The binder covered a surface of Staphylococcaceae glutaredoxin made largely of loops: a cysteine-bearing segment, a hydrophobic stretch with accessible backbone, and a glycine-isoleucine pair, bordered by helix and strand residues.

Target sequence: MLNLTYYTRDNCQLCNEGKLQIRLALSELRDNVVKLTEVNIDNDDELQEEYMVRIPVLSDGGNVIQEGILDFVTIYDYVKDNYR

Starting minibinder, 73 residues: GVHFRVDSPIARELYAETRAMIDEMLAAGIIDPQRHRQLVTQLDDIARHAKTAAEAERLLRRQRRLVRKIRDQ

Modelled complex:
Amino acid sequence: MLNLTYYTRDNCQLCNEGKLQIRLALSELRDNVVKLTEVNIDNDDELQEEYMVRIPVLSDGGNVIQEGILDFVTIYDYVKDNYR
Amino acid sequence: GVHFRVDSPIARELYAETRAMIDEMLAAGIIDPQRHRQLVTQLDDIARHAKTAAEAERLLRRQRRLVRKIRDQ
């Protein structure tokens, strides 16, 4: 099971679009392949400093899968290549 | 133009300055078209959703500072 983190914020068009792309990618995978944790940066000044101009960011630990404009093909391929 | 939720001349000036900087960064090759869309969309999100003039001005000042950091790298 891959543990992915999605850095997001409220009132963010690209975050909403990115979440749709993530859901589309996950819909093509078996259950329990990915655990997705969302982190809303609006609650943390350090996260805002790091991520505000990069948001949204999808990562696997310290490894950024995609940021800004997300597409389901890139996400799906990453999971396939990295899921054991 | 962009739709502002609140009436703030200061916020409109901060938006216009920041938007001009983002456009100049594209023209200078500092950012690519996808990055430009990302930054413009983030800026427009602030204008559309800030609930008070003070919030709009605070968020737009922060955005201007962060965009300047990208430009100056």
């Amino acid at each position: 099971m891959l543990n992915l983190t999605y850095y997001t914020r409220d009132n963010c068009q690209l975050c909403n679009e990115g979440k749709l792309q993530i859901r589309l990618a996950l819909s093509e995978l078996r259950d329990n392949v990915v655990k997705l944790t969302e982190v809303n940066i609006d609650n943390d000044d350090e996260l805002q400093e790091e991520y505000m101009v990069r948001i949204p960011v999808l990562s696997d630990g310290g490894n950024v899968i995609q940021e800004g404009i997300l597409d389901f093909v890139t996400i799906y391929d990453y999971v396939k290549d990295n899921y054991r | 133009g962009v739709h502002f939720r609140v009436d703030s001349p200061i916020a409109r000036e901060l938006y216009a300055e920041t938007r001009a900087m983002i456009d100049e960064m594209l023209a200078a090759g500092i950012i690519d078209p996808q990055r430009h869309r990302q930054l413009v969309t983030q800026l427009d999100d602030i204008a559309r959703h800030a609930k008070t003039a003070a919030e709009a001005e605070r968020l737009l000042r922060r955005q201007r500072r962060l965009v300047r950091k990208i430009r100056d790298q």

Binder helix 2 lay across target N11 to L14, V53 to I55, G68 and I69. Helix 3 covered target M52 and V53 and reached Q48 and E49. All structures and binding outcomes here were predicted by computer, not measured. Each round made substitutions in the running best binder, initially the starting design.

## Round 1: R37->H, L39->K

Binder R37 formed a salt bridge with target E17 and touched I69; L39 rested on target V53. Predicted binding under these substitutions was severely impaired. No reliable pose emerged. Losing the salt bridge or placing a charge against valine could have been responsible.

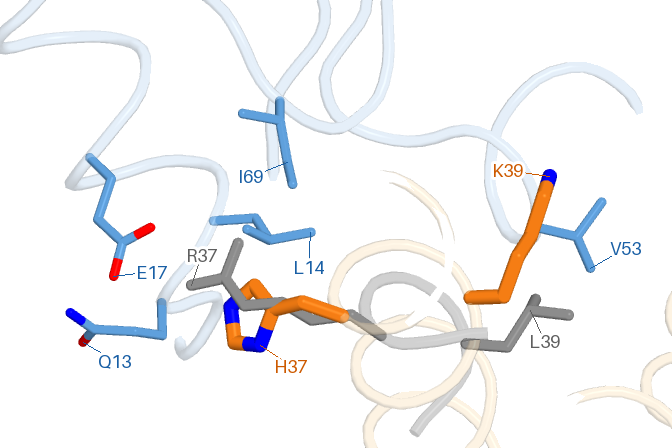
R37->H and L39->K near target E17, V53 and I69, with old side chains gray, new ones orange and target residues blue. Each close-up shows one of several predicted models, with close polar atoms joined by dashes; a bond that most other predictions lack is treated as absent in the text.

## Round 2: Q42->R, R48->Y

Q42 touched target V53 and hydrogen-bonded to the I55 backbone; R48 only grazed target Q13. By the model's reckoning, the variant was a far weaker binder than the running best. Its placement was uncertain, perhaps because arginine could not fit where glutamine met the backbone.

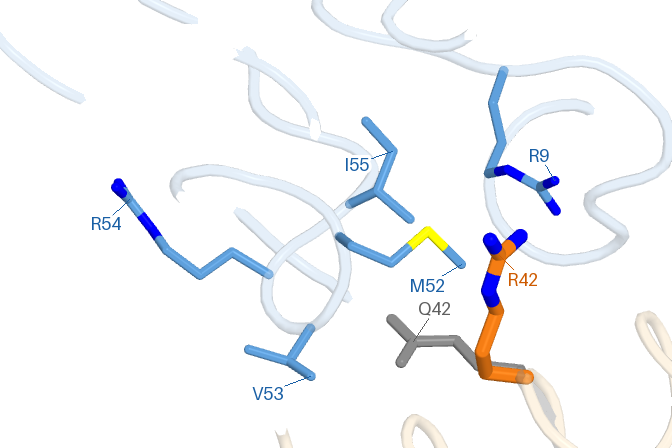
Q42->R laid onto the earlier design's pose, near target R9 and M52 to I55.

## Round 3: R62->D, L66->N

R62 hydrogen-bonded to target Q48, and L66 covered target M52 and V53. The variant was predicted to bind much worse than the running best. D62 had no lasting contact and N66 kept only V53. Binder L39 lost target V53, and R65 its salt bridge to target E49. Reduced hydrophobic cover and an acid near E49 were both plausible causes.

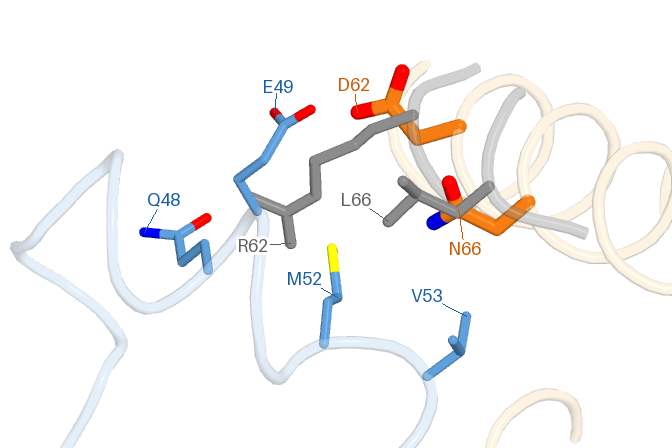
L66->N and R62->D with target Q48, E49, M52 and V53.

## Round 4: Q38->I, T41->S

Q38 touched target L14 and G68 and hydrogen-bonded to the V53 and R54 backbone; T41 touched target Q13 and L14. Computed against the running best, the outcome was negative for binding. I38 kept the packing without the hydrogen bonds, and the smaller S41 reached only L14. Either loss may have mattered.

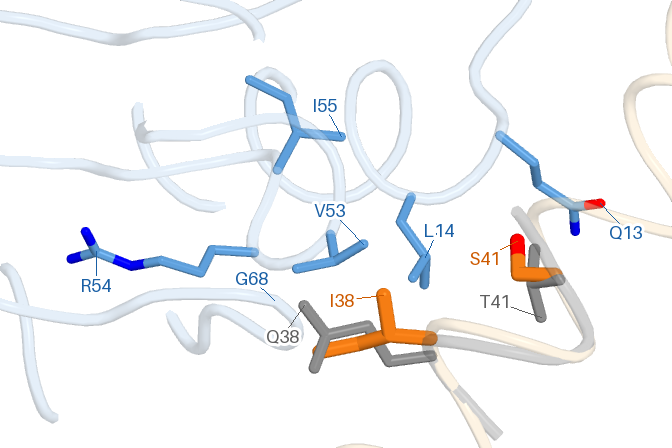
Q38->I and T41->S with target Q13, L14, V53, R54 and G68.

## Round 5: L39->Y, D45->P

L39 contacted target V53, while D45 sat against target C12 and hydrogen-bonded to the Q13 backbone. Modelled binding was greatly impaired, with no dependable pose. Proline may have distorted helix 2 while removing that bond, and tyrosine may have crowded V53.

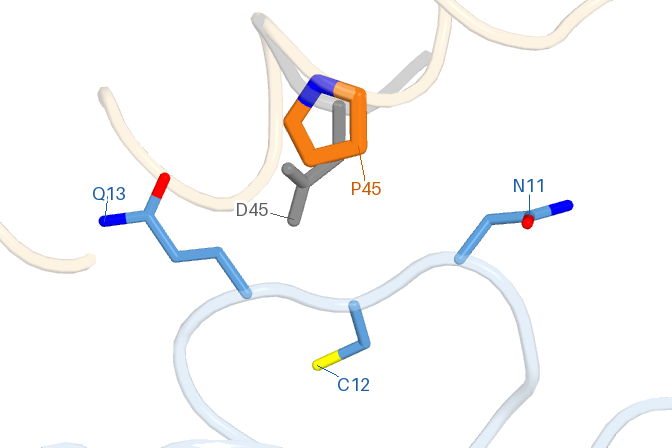
D45->P laid onto the earlier design's pose, beside target N11, C12 and Q13.

## Round 6: Q38->W, R48->L

Q38 lay between target L14, G68 and the V53-R54 backbone; R48 brushed target Q13. The model judged this variant a far weaker binder than the running best and could not place it reliably. Tryptophan was possibly too bulky for the site.

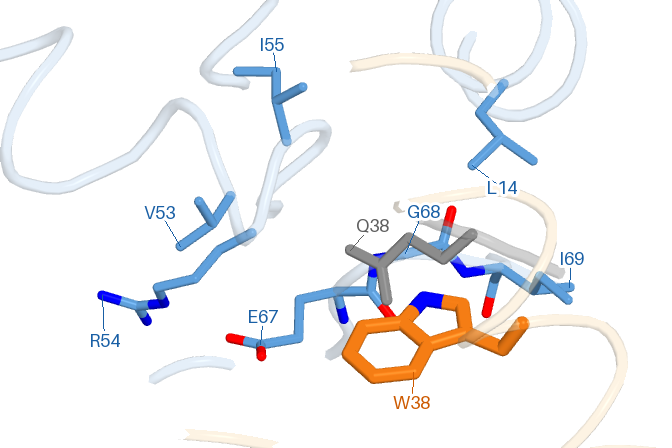
Q38->W among target L14, V53, R54, G68 and I69.

## Round 7: Q38->R, D45->L

Both original residues hydrogen-bonded to target backbone, Q38 at V53 and R54, and D45 at Q13. The variant was a much worse predicted binder than the running best. No convincing complex formed. Leucine offered no side-chain hydrogen bond, and arginine may have been too long.

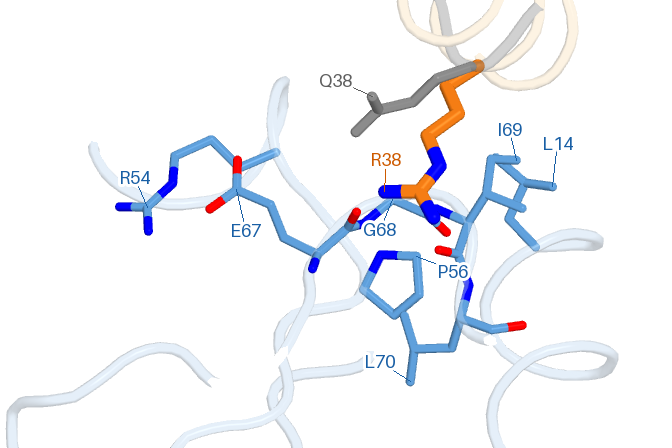
Q38->R laid onto the earlier design's pose, near target L14, R54, E67 and G68.

## Round 8: M21->L, Q34->R

M21, in helix 1, had no persistent target contact; Q34, in helix 2, touched target I69. The computed outcome was positive for binding, and the variant became the running best. L21 stayed off the interface. R34 kept the I69 contact and added a hydrogen bond to its backbone, while binder R35 lost its bond to target V53. Arginine's reach may have helped, but an effect of L21 could not be excluded.

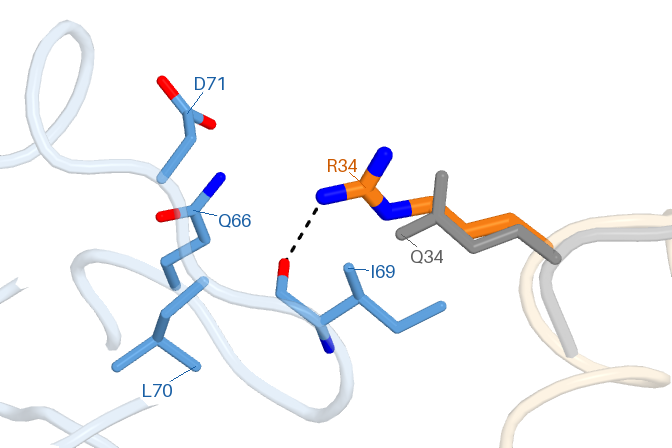
Q34->R with target Q66, I69, L70 and D71.

## Round 9: Q42->I, D45->L

Q42 and D45 hydrogen-bonded to the backbone of target I55 and Q13, respectively. Predicted binding was sharply impaired, and the pose was unresolved. The hydrophobic replacements probably left those backbone groups without partners.

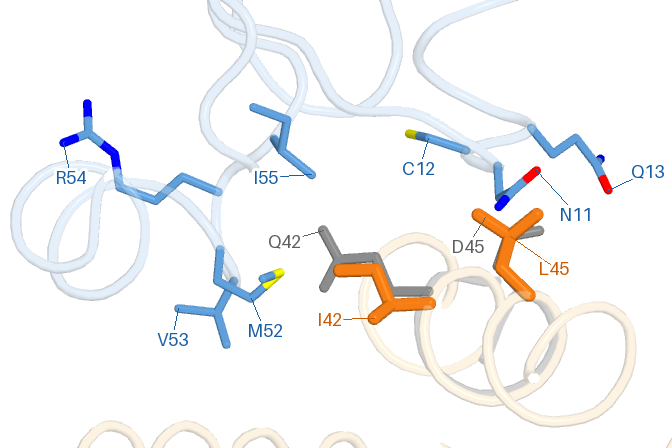
Q42->I and D45->L laid onto the earlier design's pose, near target C12, Q13, V53 and I55.

## Round 10: H49->Q, K69->H

H49 leaned on target N11, and K69 formed a salt bridge with target E49. By the model's reckoning, the variant bound far more weakly than the running best. It gave no trustworthy pose. Histidine, shorter and mostly neutral, may have replaced lysine poorly, though the two effects were not separated.

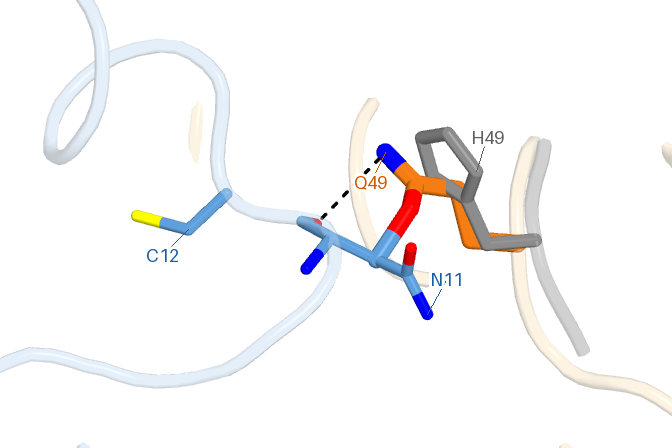
H49->Q beside target N11 and C12.

## Round 11: R34->T, H49->N

R34 touched target I69 and hydrogen-bonded to its backbone; H49 touched target N11. The variant was a worse predicted binder than the running best. Both replacements kept their packing, but the hydrogen bond disappeared. Binder R37 lost target I69, while R35 regained the target V53 backbone. A looser fit around I69 was one possible cause.

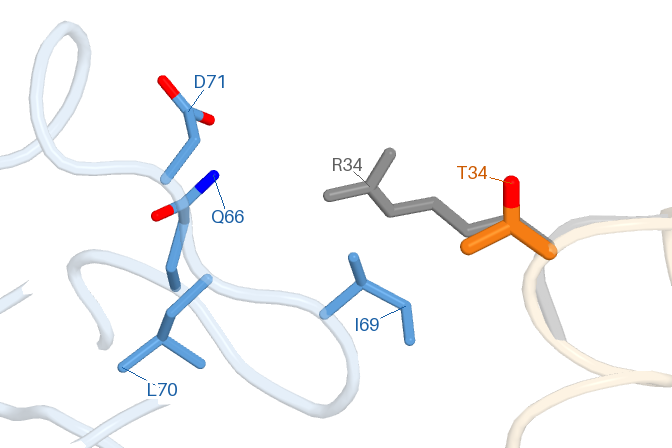
R34->T with target Q66, I69, L70 and D71.

## Round 12: R37->Y, R48->Q

In the running best, R37 touched target I69 and R48 hydrogen-bonded to target Q13. The computed comparison was positive for binding, and both substitutions were carried forward. Y37 kept I69 and took over bonding to Q13, while binder Q48 made no stable contact. Binder R35 recovered its bond to target V53, and D45 added target N11. Tyrosine plausibly suited the site by offering both a ring and a hydroxyl, although it was not tested alone.

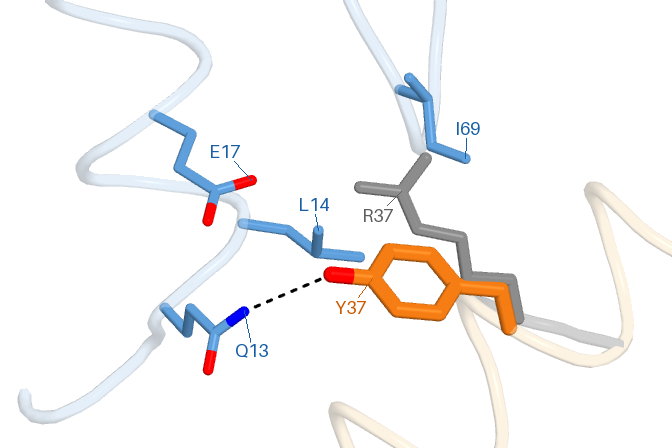
R37->Y with target Q13, L14, E17 and I69.

## Round 13: R62->T, Q63->Y

In helix 3, R62 touched and hydrogen-bonded to target Q48; Q63 scarcely reached target M52 and V53. Predicted binding was improved, making this the running best. T62 left the interface, while Y63 settled against M52 and V53. Binder Q42 shifted from target V53 to pack against I55. Aromatic cover of the hydrophobic patch may have outweighed the lost contacts.

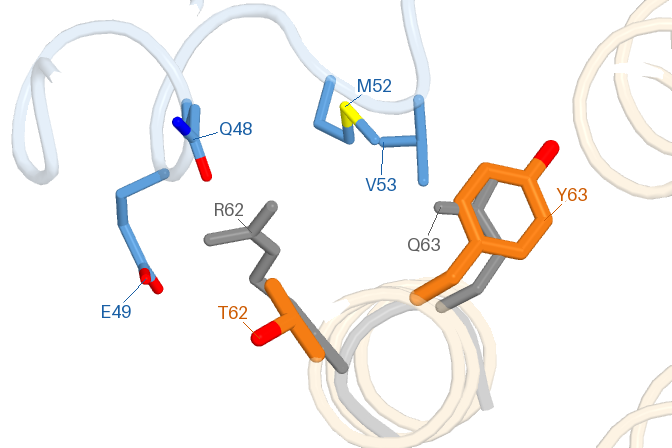
Q63->Y and R62->T with target Q48, E49, M52 and V53.

## Round 14: R34->M, I70->M

R34 held target I69 by packing and a backbone hydrogen bond; I70 touched target V53. The model rated the variant about as good a binder as the running best, which was retained. Both methionines kept the packing, but the I69 bond was lost. Binder R35 gained a salt bridge with target E67, possibly compensating, and Q38 moved its backbone bond from target R54 to I55.

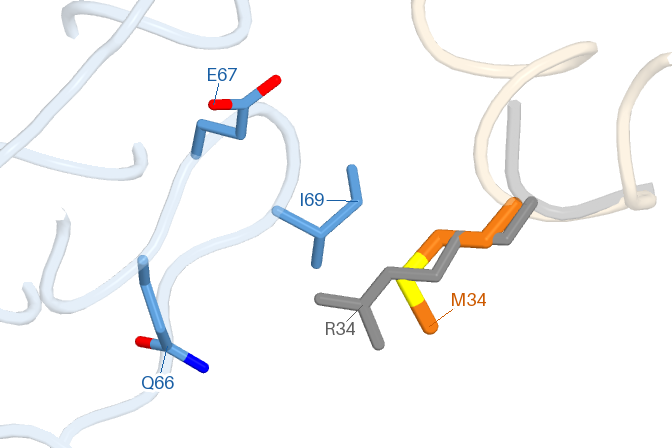
R34->M with target Q66, E67 and I69.

## Round 15: Q38->D, D45->Q

Q38 contacted target L14, G68 and the R54 backbone; D45 contacted target N11, C12 and the Q13 backbone. The variant was expected to bind far worse than the running best. No pose was secure. Both replacements were polar, suggesting that length or charge mattered at one or both positions.

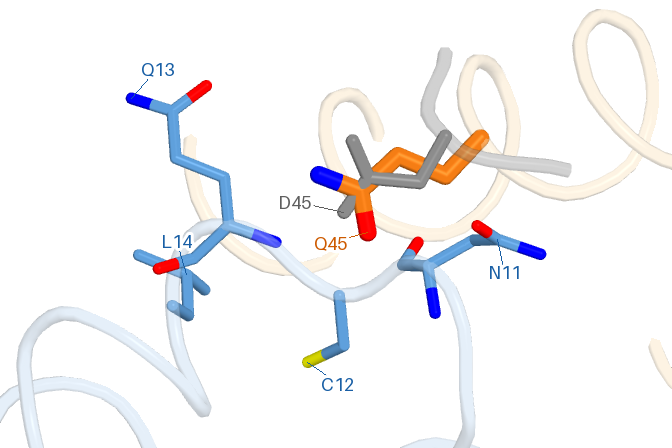
D45->Q beside target N11, C12, Q13 and L14.

## Round 16: Q48->L, T62->R

Neither binder residue had a consistent target contact. The computed outcome was flat for binding, and the running best stood. R62 formed salt bridges with the target's D45 and E49 and a hydrogen bond to its Q48, while binder L48 remained unengaged. Binder K69 lost its bridge to target E49, so the gains may have been offset.

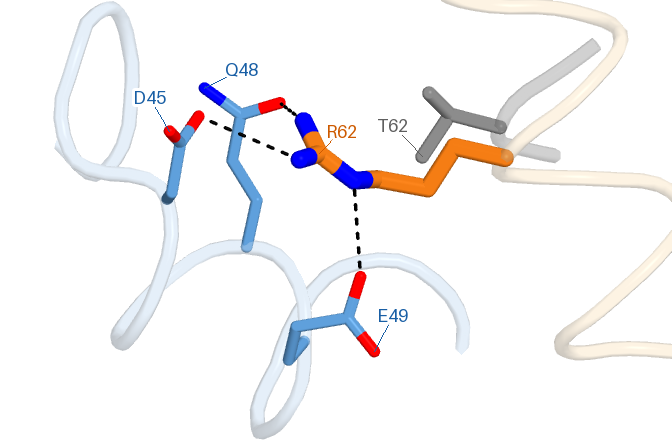
T62->R with target D45, Q48 and E49.

## Round 17: R34->E, Q38->I

R34 and Q38 hydrogen-bonded to the backbone of target I69 and R54, respectively, alongside their packing. Predicted binding was roughly preserved, and the running best was kept. Both bonds vanished, but E34 still touched I69, and I38 contacted target L14, G68 and now I69. Binder Q42 regained target V53, while I46 lost target M52. Extra packing may have balanced the missing bonds.

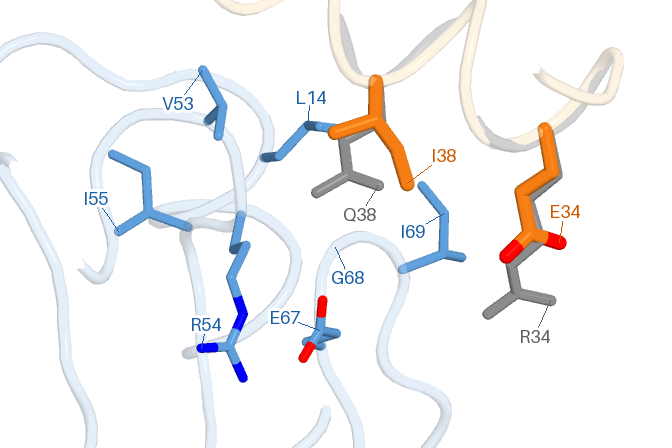
Q38->I and R34->E with target L14, R54, G68 and I69.

## What the predictions favored

The overall best design came from round 13 and carried M21->L, Q34->R, R37->Y, R48->Q, R62->T and Q63->Y. It was predicted to bind far better than the start, with a confidently modelled interface.

Final sequence: GVHFRVDSPIARELYAETRALIDEMLAAGIIDPRRHYQLVTQLDDIAQHAKTAAEAERLLRTYRRLVRKIRDQ

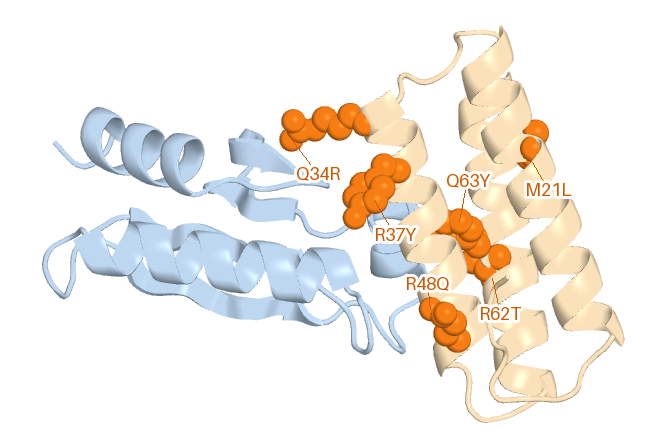
The final complex, with the target pale blue, the binder pale orange and side chains that differ from the start as orange spheres.

Substitutions always came in pairs, so preferences at single positions remained inferences. On helix 2, the predictions favored polar side chains matched to target backbone: Q42 at I55 and D45 at Q13. Every variant that changed either fared far worse. Binder position 38 suited a medium-sized residue against target L14 and G68. Glutamine served, and isoleucine was tolerated in one of two pairings, whereas tryptophan, arginine and aspartate accompanied large losses.

Around that center, the predictions favored covering target M52 and V53 with hydrophobic or aromatic residues (binder L39, I46, Y63, L66 and I70), and spanning target Q13 and I69 with binder Y37. Position 34 touched target I69 with every side chain tried, and arginine's hydrogen bond there appeared dispensable. Binder T41 and H49 seemed worth keeping, as did the positive charges of R65 and K69 beside target E49, while positions 48 and 62 needed no target contact. The predictions argued against proline within helix 2 and against polar or charged replacements for the leucines facing target V53.